# A nanobody interface on a bacterial methyltransferase domain

## The surface to be covered

The nanobody studied here covers a compact patch of its target, a methyltransferase domain-containing protein from *Desulfolutivibrio sulfoxidireducens*. The patch combines the end of a helix, the loop that follows it and part of the N-terminal segment. Everything below is computed, not measured: both the structures and the verdicts on binding come from a model's scoring of the interface.

Target sequence: MHFLTFDEYLGQIAASGRAYWKKSASERWEYLAAAMGMAQVYMPESLLEIGSAGLKCSRDSICIDTNRDFPAEVYHDICEVPWPFKDKEFDMVLALQVFEHLKGHQRESFQEVKRVSKSFILSIPYKWKRDPGNCHNNLSESDLYAWTGMHPNCMAIVGHPRRLRLVARYAFE

Starting nanobody sequence: EVQLVESGGGLVQTGDSLRLSCAASGSGKRIGKMAWFRQAPGKQRELVARVNPDGSTSYADFAKVRFTISRDTAKQTVYLQMSSLRPEDTAVYYCAVVIGGDGYWGQGTQVTVSS

Folding the sequences together gives this model.
């Protein structure tokens, strides 16, 4: 499993042609690098990336996305269960800045993560101040527990003090 | 408590060989995958080689010809035999071990290859 370097990540952004990725490149790298660092020590041989929008953490991963404007190996809404994968098909699933958007389906989607994988890394916006009802508003460890019913094996808080991200890993085996 | 003790680094000349060792202790649990990573100044940590519990191995492209990973199950020790060393191999080398589903890093050992 090859995880991208910063230079490879910048190359991926350049090839996308998307101004949004260019503007947020350094900020996004902070939580991507933390997630890749957590993943590397486990030396995963199979990886599912959820909602990467064509910005992969690894060239060797399977990407799943709902938006067909982004390249992915599988197009499927992860709120719709079962997912089109076998039990324990992946050593690891990554879902970076995804679960906050699942609008009440987080618990169901997490059960599918547990079904298809041996371990899981997610990230969320951490304790951001937004309007009530905004999916980014005031997310914390209690939201992770509500979604998963579990405590993570390890956790890191990264990024700029006004734009913190929480990165957490769960092991199922 | 899990402990990883790396050794065997140092300053050598181009063309020299080194053998790195990493001994894992303190858990009582079954040791899974063992690996060597390296981190050159200003670069990200990268996989060098991995050995599975069944003895099967995997190598990064730059390591395939010149480096050999092995493990001694009785000593719970992983080795990296490095041959034909080049200045670009200069890095801190870290062992990584999976024990009971958890991943652990060693403290690192410096390898410096001079011209």
């Amino acid at each position: 499993m090859h995880f991208l370097t910063f230079d490879e990540y910048l190359g991926q952004i350049a090839a996308s042609g998307r101004a949004y990725w260019k503007k947020s490149a350094s900020e996004r790298w902070e939580y991507l690098a933390a997630a890749m660092g957590m993943a590397q020590v486990y030396m995963p041989e199979s990886l599912l990336e959820i909602g990467s929008a064509g910005l992969k953490c690894s060239r060797d991963s399977i990407c799943i996305d709902t938006n067909r404007d982004f390249p992915a190996e599988v197009y499927h809404d992860i709120c719709e269960v079962p997912w089109p994968f076998k039990d324990k098909e992946f050593d690891m699933v990554l879902a970076l800045q995804v679960f906050e958007h699942l609008k009440g389906h987080q618990r169901e989607s997490f059960q599918e993560v547990k079904r298809v994988s041996k371990s899981f890394i997610l990230s969320i916006p951490y304790k951001w101040k937004r309007d009530p009802g905004n999916c980014h508003n005031n997310l914390s460890e209690s939201d992770l527990y509500a979604w998963t019913g579990m405590h993570p094996n390890c956790m890191a808080i990264v990024g700029h003090p006004r734009r913190l991200r929480l990165v957490a890993r769960y092991a199922f085996e | 408590e899990v402990q990883l003790v790396e050794s065997g680094g140092g300053l050598v000349q181009t063309g020299d060989s080194l053998r790195l060792s990493c001994a894992a202790s303190g858990s009582g649990k079954r040791i899974g995958k063992m690996a060597w990573f390296r981190q050159a100044p200003g670069k990200q940590r990268e996989l060098v080689a991995r050995v599975n519990p069944d003895g099967s191995t995997s190598y990064a492209d730059f390591a395939k010809v010149r480096f050999t990973i092995s493990r001694d199950t009785a000593k719970q020790t992983v080795y990296l035999q490095m041959s034909s060393l080049r200045p670009e191999d200069t890095a801190v080398y870290y062992c990584a071990v999976v024990i009971g589903g958890d991943g652990y890093w060693g403290q690192g050992t410096q390898v410096t290859v001079s011209s």

At the centre of the patch lies the target's M43, flanked by Q40, V41 and Y42 on one side and the acidic E45 on the other. In the starting design, binder residues K33 and A35 (CDR1), F37 (framework) and R50 (CDR2) all pack on M43, and K33 and R50 also form salt bridges with E45. The binder's V98 and G103, both in CDR3, meet the target's Y42, while framework residues Q44, R45 and W105 hold the T5, F6, W29, Q40 and V41 region. Each step below changes the working design, meaning the best design so far, and is compared with it.

## CDR3 beside the helix end

Step 1 makes the mutation G103R. In the working design, G103 has no side chain to offer, but its backbone hydrogen-bonds to the target's Y42. The affinity flag for G103R is predicted to point down, and steeply. The model no longer settles on a reliable placement of the binder, so there are no new contacts to read. A likely reason is bulk: arginine puts a long, charged side chain where there was none. The working design is unchanged.

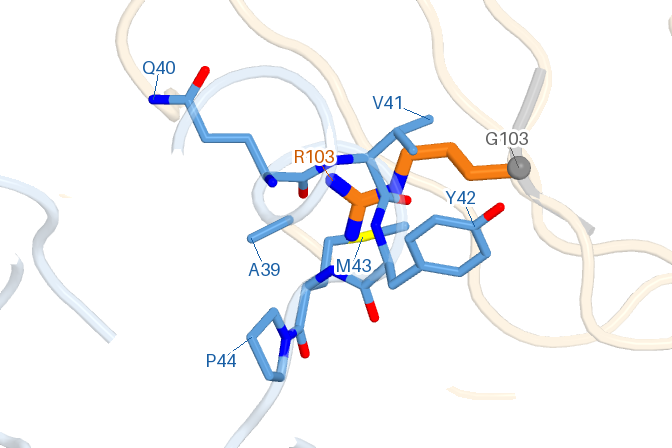
Close-up of G103R laid onto the earlier design's pose, near target residues Q40, V41, Y42 and M43, with the old side chain in gray, the new one in orange and the target's residues in blue. Only one of the repeated predictions is pictured each time, with dashes for its possible hydrogen bonds; the description keeps to bonds found in a majority of the models.

Step 2 turns to the same loop with G101L. Here G101 only brushes the target's Y42 and R169. Given G101L, the model would expect binding that is improved. L101 packs against the target's A171 and E173, and its backbone hydrogen-bonds to R169. The gain probably reflects the nonpolar side chain, which covers surface that a glycine leaves bare. G101L is carried forward.

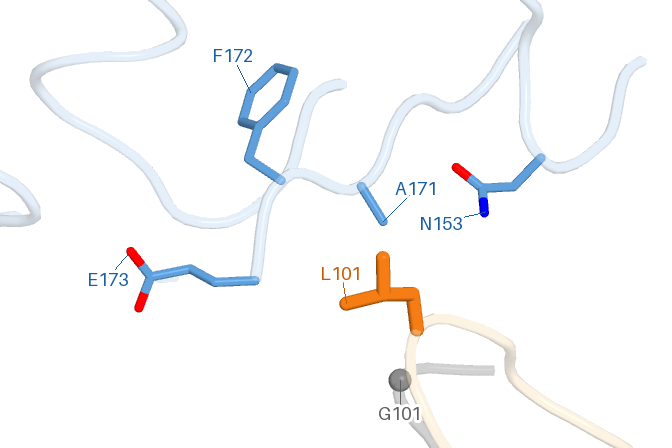
Close-up of G101L, with target residues N153, A171, F172 and E173.

Step 3 combines G103R with Y104I. In the new working design, both G103 and Y104 make only light contact with the target's V41. If this pair is engineered into the binder, the target is predicted to find it a much looser partner. Neither new residue can be placed with confidence. Because G103R alone is already costly in the starting design, it may account for the loss, and the effect of Y104I stays hidden. The pair is dropped.

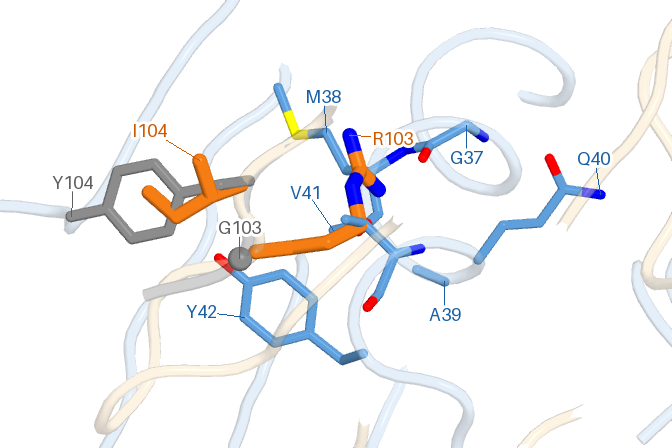
Close-up of G103R and Y104I laid onto the earlier design's pose, near target residues Q40, V41 and Y42.

Step 4 pairs G103R with Y104L, again replacing two residues that graze the target's V41. The predicted affinity flag is down, by a wide margin. Once more the model offers no dependable arrangement of the two chains. Arginine at 103 is again the simplest suspect, and leucine at 104 cannot be judged from this pair. The working design stands.

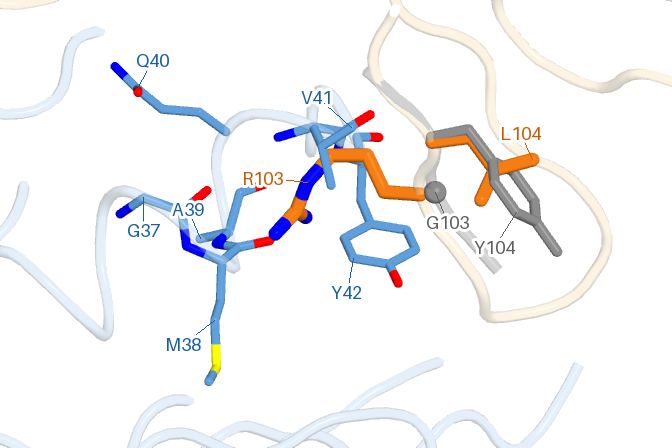
Close-up of G103R and Y104L laid onto the earlier design's pose, near target residues Q40, V41 and Y42.

Step 5 changes position 104 alone, with Y104H. The tyrosine touches the target's V41 only lightly. Given Y104H, the model would expect binding that is essentially unaltered. H104 keeps the same light touch on V41, and a residue with so little contact plausibly has little to lose. The mutation is not adopted.

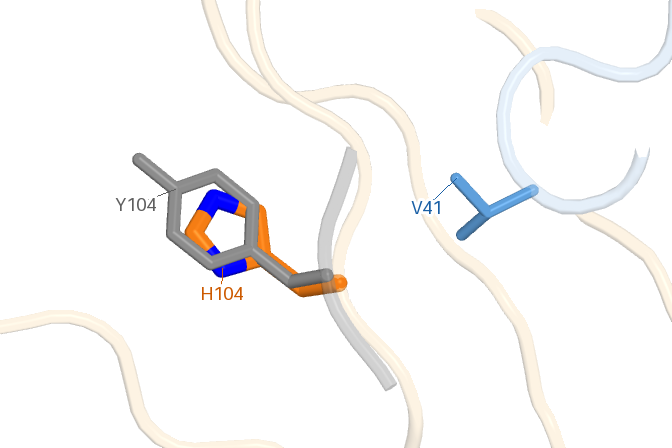
Close-up of Y104H, with target residue V41.

## CDR3 against the strands

Step 6 joins I31M in CDR1 to L101S in CDR3. I31 has no steady contact with the target, whereas L101 packs on A171 and E173 and holds R169 through its backbone. If both mutations are engineered in, the target is predicted to find the binder a looser partner. M31 still has no steady contact. S101 keeps the backbone hydrogen bond to R169 but loses the packing, as might be expected of a small, polar side chain. The pair cannot prove which mutation matters, and the working design is kept.

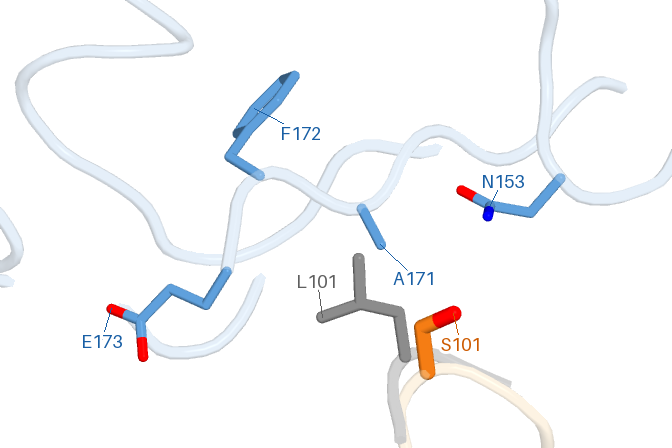
Close-up of L101S, with target residues N153, A171, F172 and E173.

Step 7 isolates position 101 with L101A, which shortens the same side chain but leaves it nonpolar. The affinity flag is predicted to read down, a plain loss. The backbone hydrogen bond to R169 survives, while the packing on A171 and E173 goes. Elsewhere, the binder's K33 gives up its salt bridge with E45 and hydrogen-bonds to the backbone of Y42 instead. Alanine is probably too small to cover the surface that leucine covers. L101 remains.

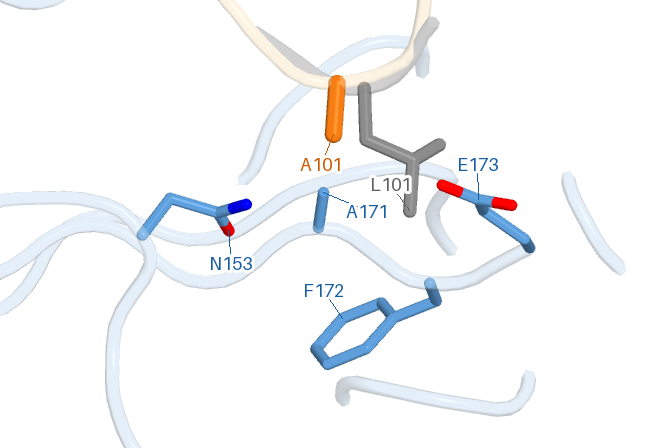
Close-up of L101A, with target residues N153, A171, F172 and E173.

## CDR1 and CDR2 at the acidic residues

Step 8 makes the mutation K33Y. In the working design, K33 packs on the target's M43, hydrogen-bonds to that residue's backbone and forms salt bridges with both E45 and D91. Given K33Y, the model would expect binding that is severely diminished. It finds no trustworthy pose for the variant. Tyrosine can pack and hydrogen-bond, but it carries no positive charge to answer two acidic residues, which is the likely cost. K33 is retained.

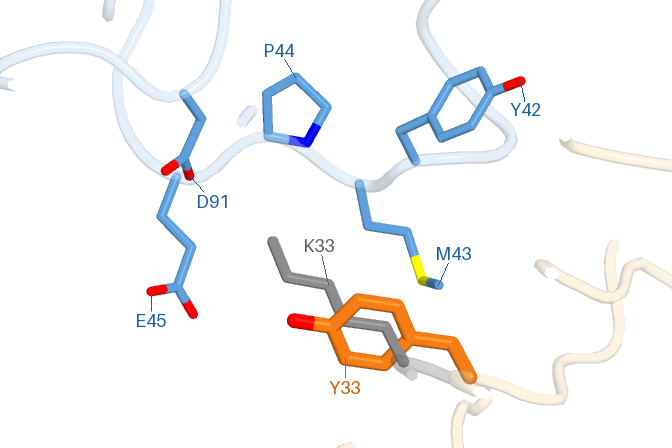
Close-up of K33Y, with target residues Y42, M43, E45 and D91.

Step 9 combines M34W in CDR1 with L101V in CDR3. M34 touches M43 only faintly, while L101 has its packing on A171 and E173 and its backbone bond to R169. If the pair is engineered into the binder, the target is predicted to find it a far looser partner. W34 touches M43 no more than before. V101 bonds through its backbone to N153 and R169 and still packs on A171, but no longer on E173. The binder's L47 and R50 gain contacts with M43, yet K33 loses its salt bridges with both E45 and D91, and Q44 loses its hydrogen bond to the backbone of F6. The lost charge pairing may explain much of the drop, though the two mutations cannot be separated. Neither is kept.

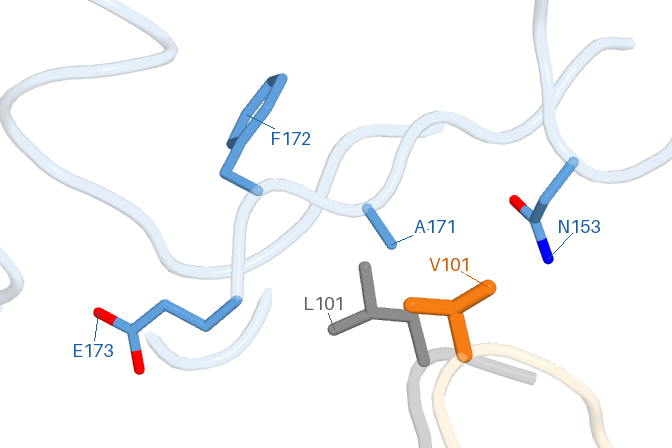
Close-up of L101V, with target residues N153, A171, F172 and E173.

Step 10 moves to CDR2 with R50E. R50 packs on the target's M43 and E45 and forms a salt bridge with E45. For R50E the affinity flag is predicted to fall sharply. The binder loses any confident placement. The probable cause is charge: a glutamate facing E45 sets two negative groups against each other where there was an attraction. R50 stays.

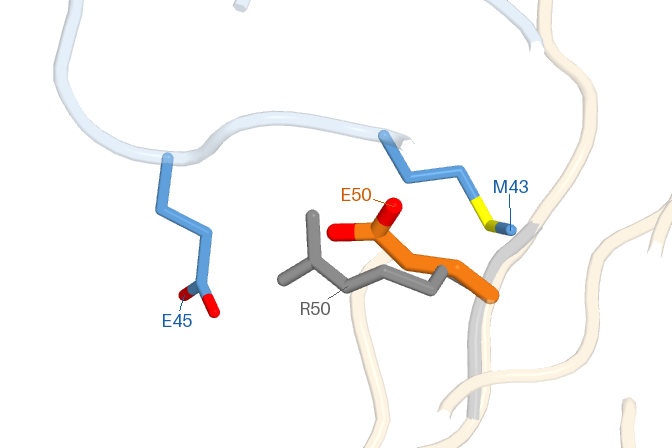
Close-up of R50E laid onto the earlier design's pose, near target residues M43 and E45.

## Positions 103 and 33 revisited

Step 11 makes the mutation G103N, on a glycine that lightly touches the target's V41. Given G103N, the model would expect binding that is greatly diminished. No confident interface emerges. Asparagine is uncharged and much smaller than arginine, so charge or great length alone would not explain the trouble at 103; the likelier issue is having a side chain there at all. The glycine is kept.

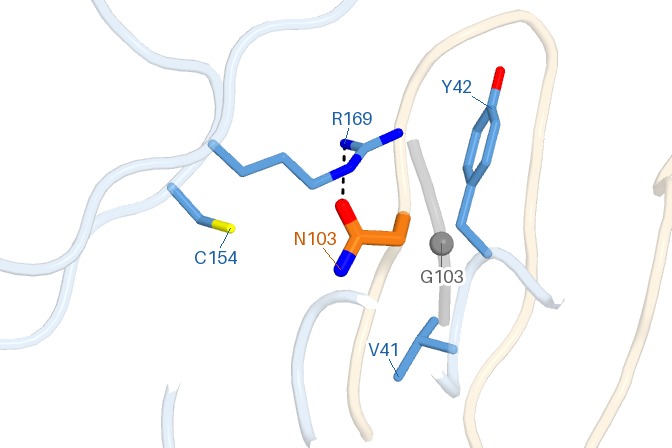
Close-up of G103N, with target residues V41, Y42, C154 and R169.

Step 12 puts an aromatic residue at the same place, G103W, again in exchange for a light touch on V41. If G103W is engineered in, the target is predicted to find the binder a much looser partner. The model cannot dock this variant with any assurance. Tryptophan's large ring system probably lacks room here, despite the nonpolar V41 nearby. The working design does not change.

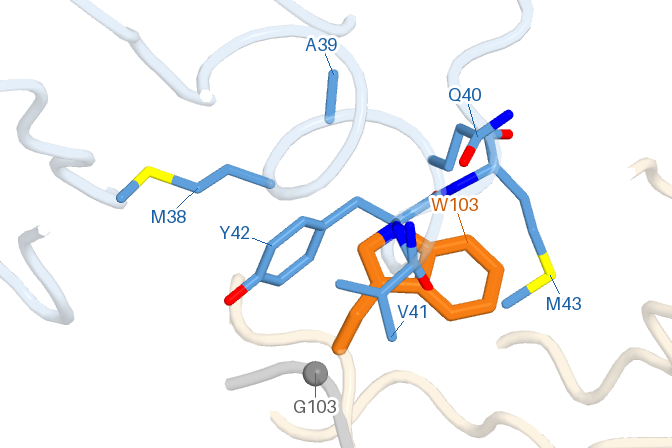
Close-up of G103W laid onto the earlier design's pose, near target residues Q40, V41, Y42 and M43.

Step 13 returns to CDR1 with K33W, replacing the lysine that packs on M43, bonds to its backbone and pairs with E45 and D91. The affinity flag is predicted to drop a long way. The variant has no reliable pose. Like tyrosine, tryptophan offers an aromatic surface but no positive charge, so the two acids are probably left unanswered. K33 is kept.

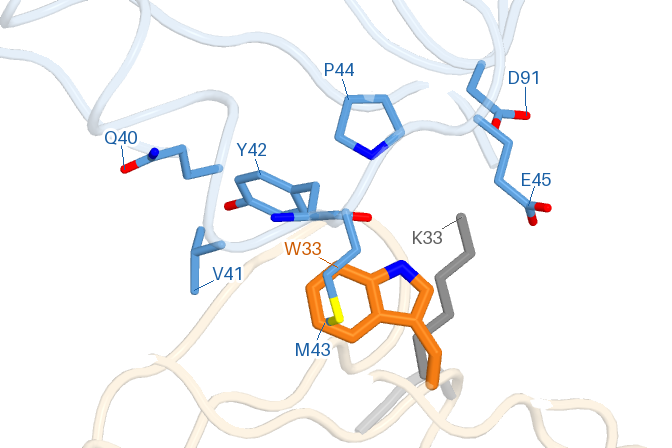
Close-up of K33W laid onto the earlier design's pose, near target residues M43, E45 and D91.

## The edges of CDR1 and CDR3

Step 14 pairs R30S in CDR1 with D102Y in CDR3. R30 has no steady contact with the target, and D102 only skims N153. Given the two together, the model would expect binding that is improved. S30 still makes no steady contact, while Y102 now packs on N153. Tyrosine's larger aromatic side chain plausibly covers more of the target than aspartate did, but a share for R30S cannot be excluded. Both mutations are carried forward.

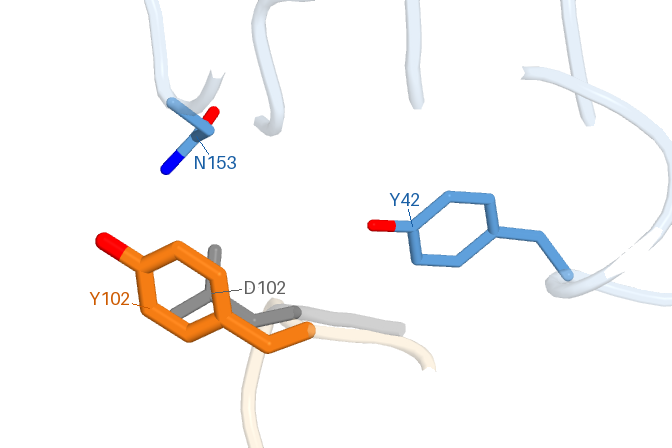
Close-up of D102Y, with target residues Y42 and N153.

Step 15 makes the mutation Y104F, removing only the hydroxyl from a tyrosine that lightly touches V41. If Y104F is engineered into this binder, the target is predicted to find it an unchanged partner. F104 touches V41 just as lightly, which suggests that the hydroxyl does little here. The tyrosine remains.

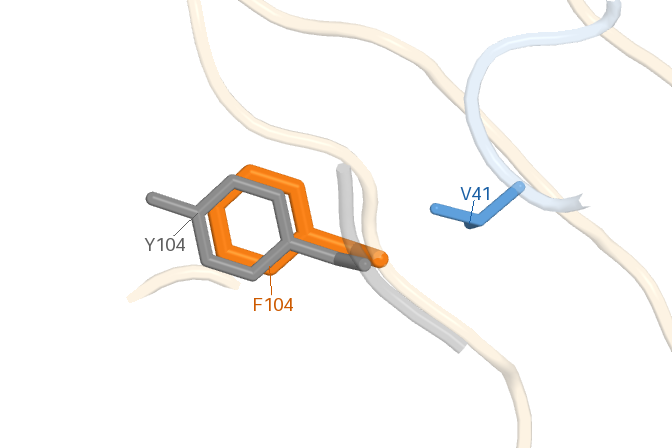
Close-up of Y104F, with target residue V41.

Step 16 makes the mutation A35G in CDR1, where the alanine packs on the target's M43. The affinity flag is predicted to point up, a plain gain. G35 itself barely reaches M43, but the binder's L47 and A96 now pack on it. A smaller residue at 35 may make room for M43 to be shared among these neighbours. A35G joins the working design.

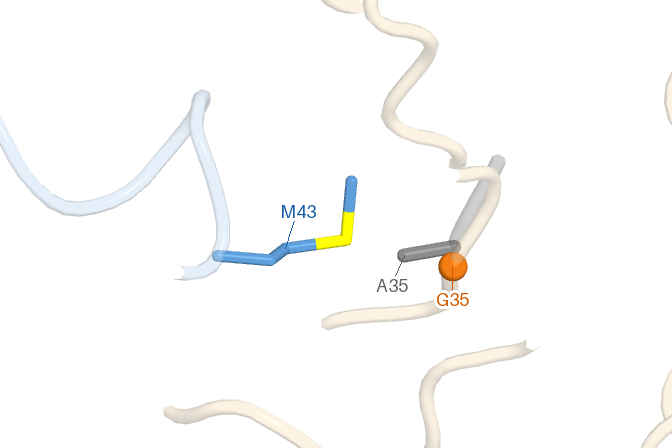
Close-up of A35G, with target residue M43.

Step 17 tests G103N again, now in the updated working design, where the backbone of G103 hydrogen-bonds to Y42. Given G103N, the model would expect binding that is far weaker. This time N103 is placed, packing on V41 and Y42 and hydrogen-bonding to Y42. Meanwhile A96 loses its packing on M43, and W105 loses its packing on Q40. Those losses may contribute, but the contacts do not fully explain so large a drop. The glycine is kept.

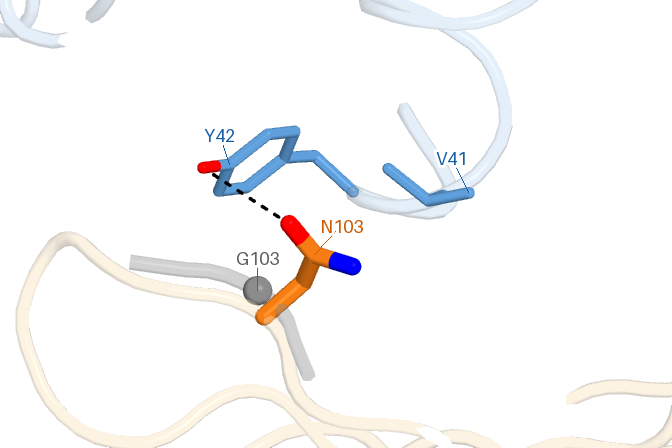
Close-up of G103N in the updated design, with target residues V41 and Y42.

## The assembled interface

The best design overall is therefore the starting nanobody with R30S, A35G, G101L and D102Y. It is predicted to bind far better than the start, through a confidently modelled interface.

Final nanobody sequence: EVQLVESGGGLVQTGDSLRLSCAASGSGKSIGKMGWFRQAPGKQRELVARVNPDGSTSYADFAKVRFTISRDTAKQTVYLQMSSLRPEDTAVYYCAVVIGLYGYWGQGTQVTVSS

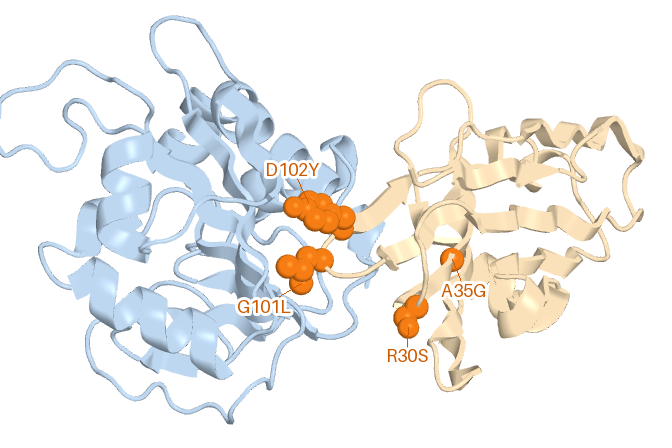
The whole final complex, with the target in pale blue, the binder in pale orange and the side chains that differ from the start as orange spheres.

## What this target wants from a binder

The predictions favor positive charge opposite the target's acidic residues. K33 serves E45 and D91, and neither tyrosine nor tryptophan replaces it; R50 serves E45, and reversing its charge is predicted to be very costly. Around M43, they favor a snug nonpolar setting formed by F37, L47 and A96, with a very small residue at 35.

In CDR3, position 101 favors leucine, which covers A171 and E173. Alanine alone is predicted to be worse, and serine and valine also fare worse, though each was tried alongside another mutation. A tyrosine at 102, packed on N153, looks useful, with the caveat that it arrived together with R30S. Position 103 should remain glycine: arginine, asparagine and tryptophan are all predicted to be badly tolerated. Position 104 is permissive among tyrosine, histidine and phenylalanine, while isoleucine and leucine remain unjudged there.

What to avoid, then, is any side chain at 103, the loss of positive charge at 33 or 50, and the trimming of the nonpolar side chain at 101. More contacts near Y42 are no guarantee of a better predicted partner, as the second trial of asparagine at 103 shows.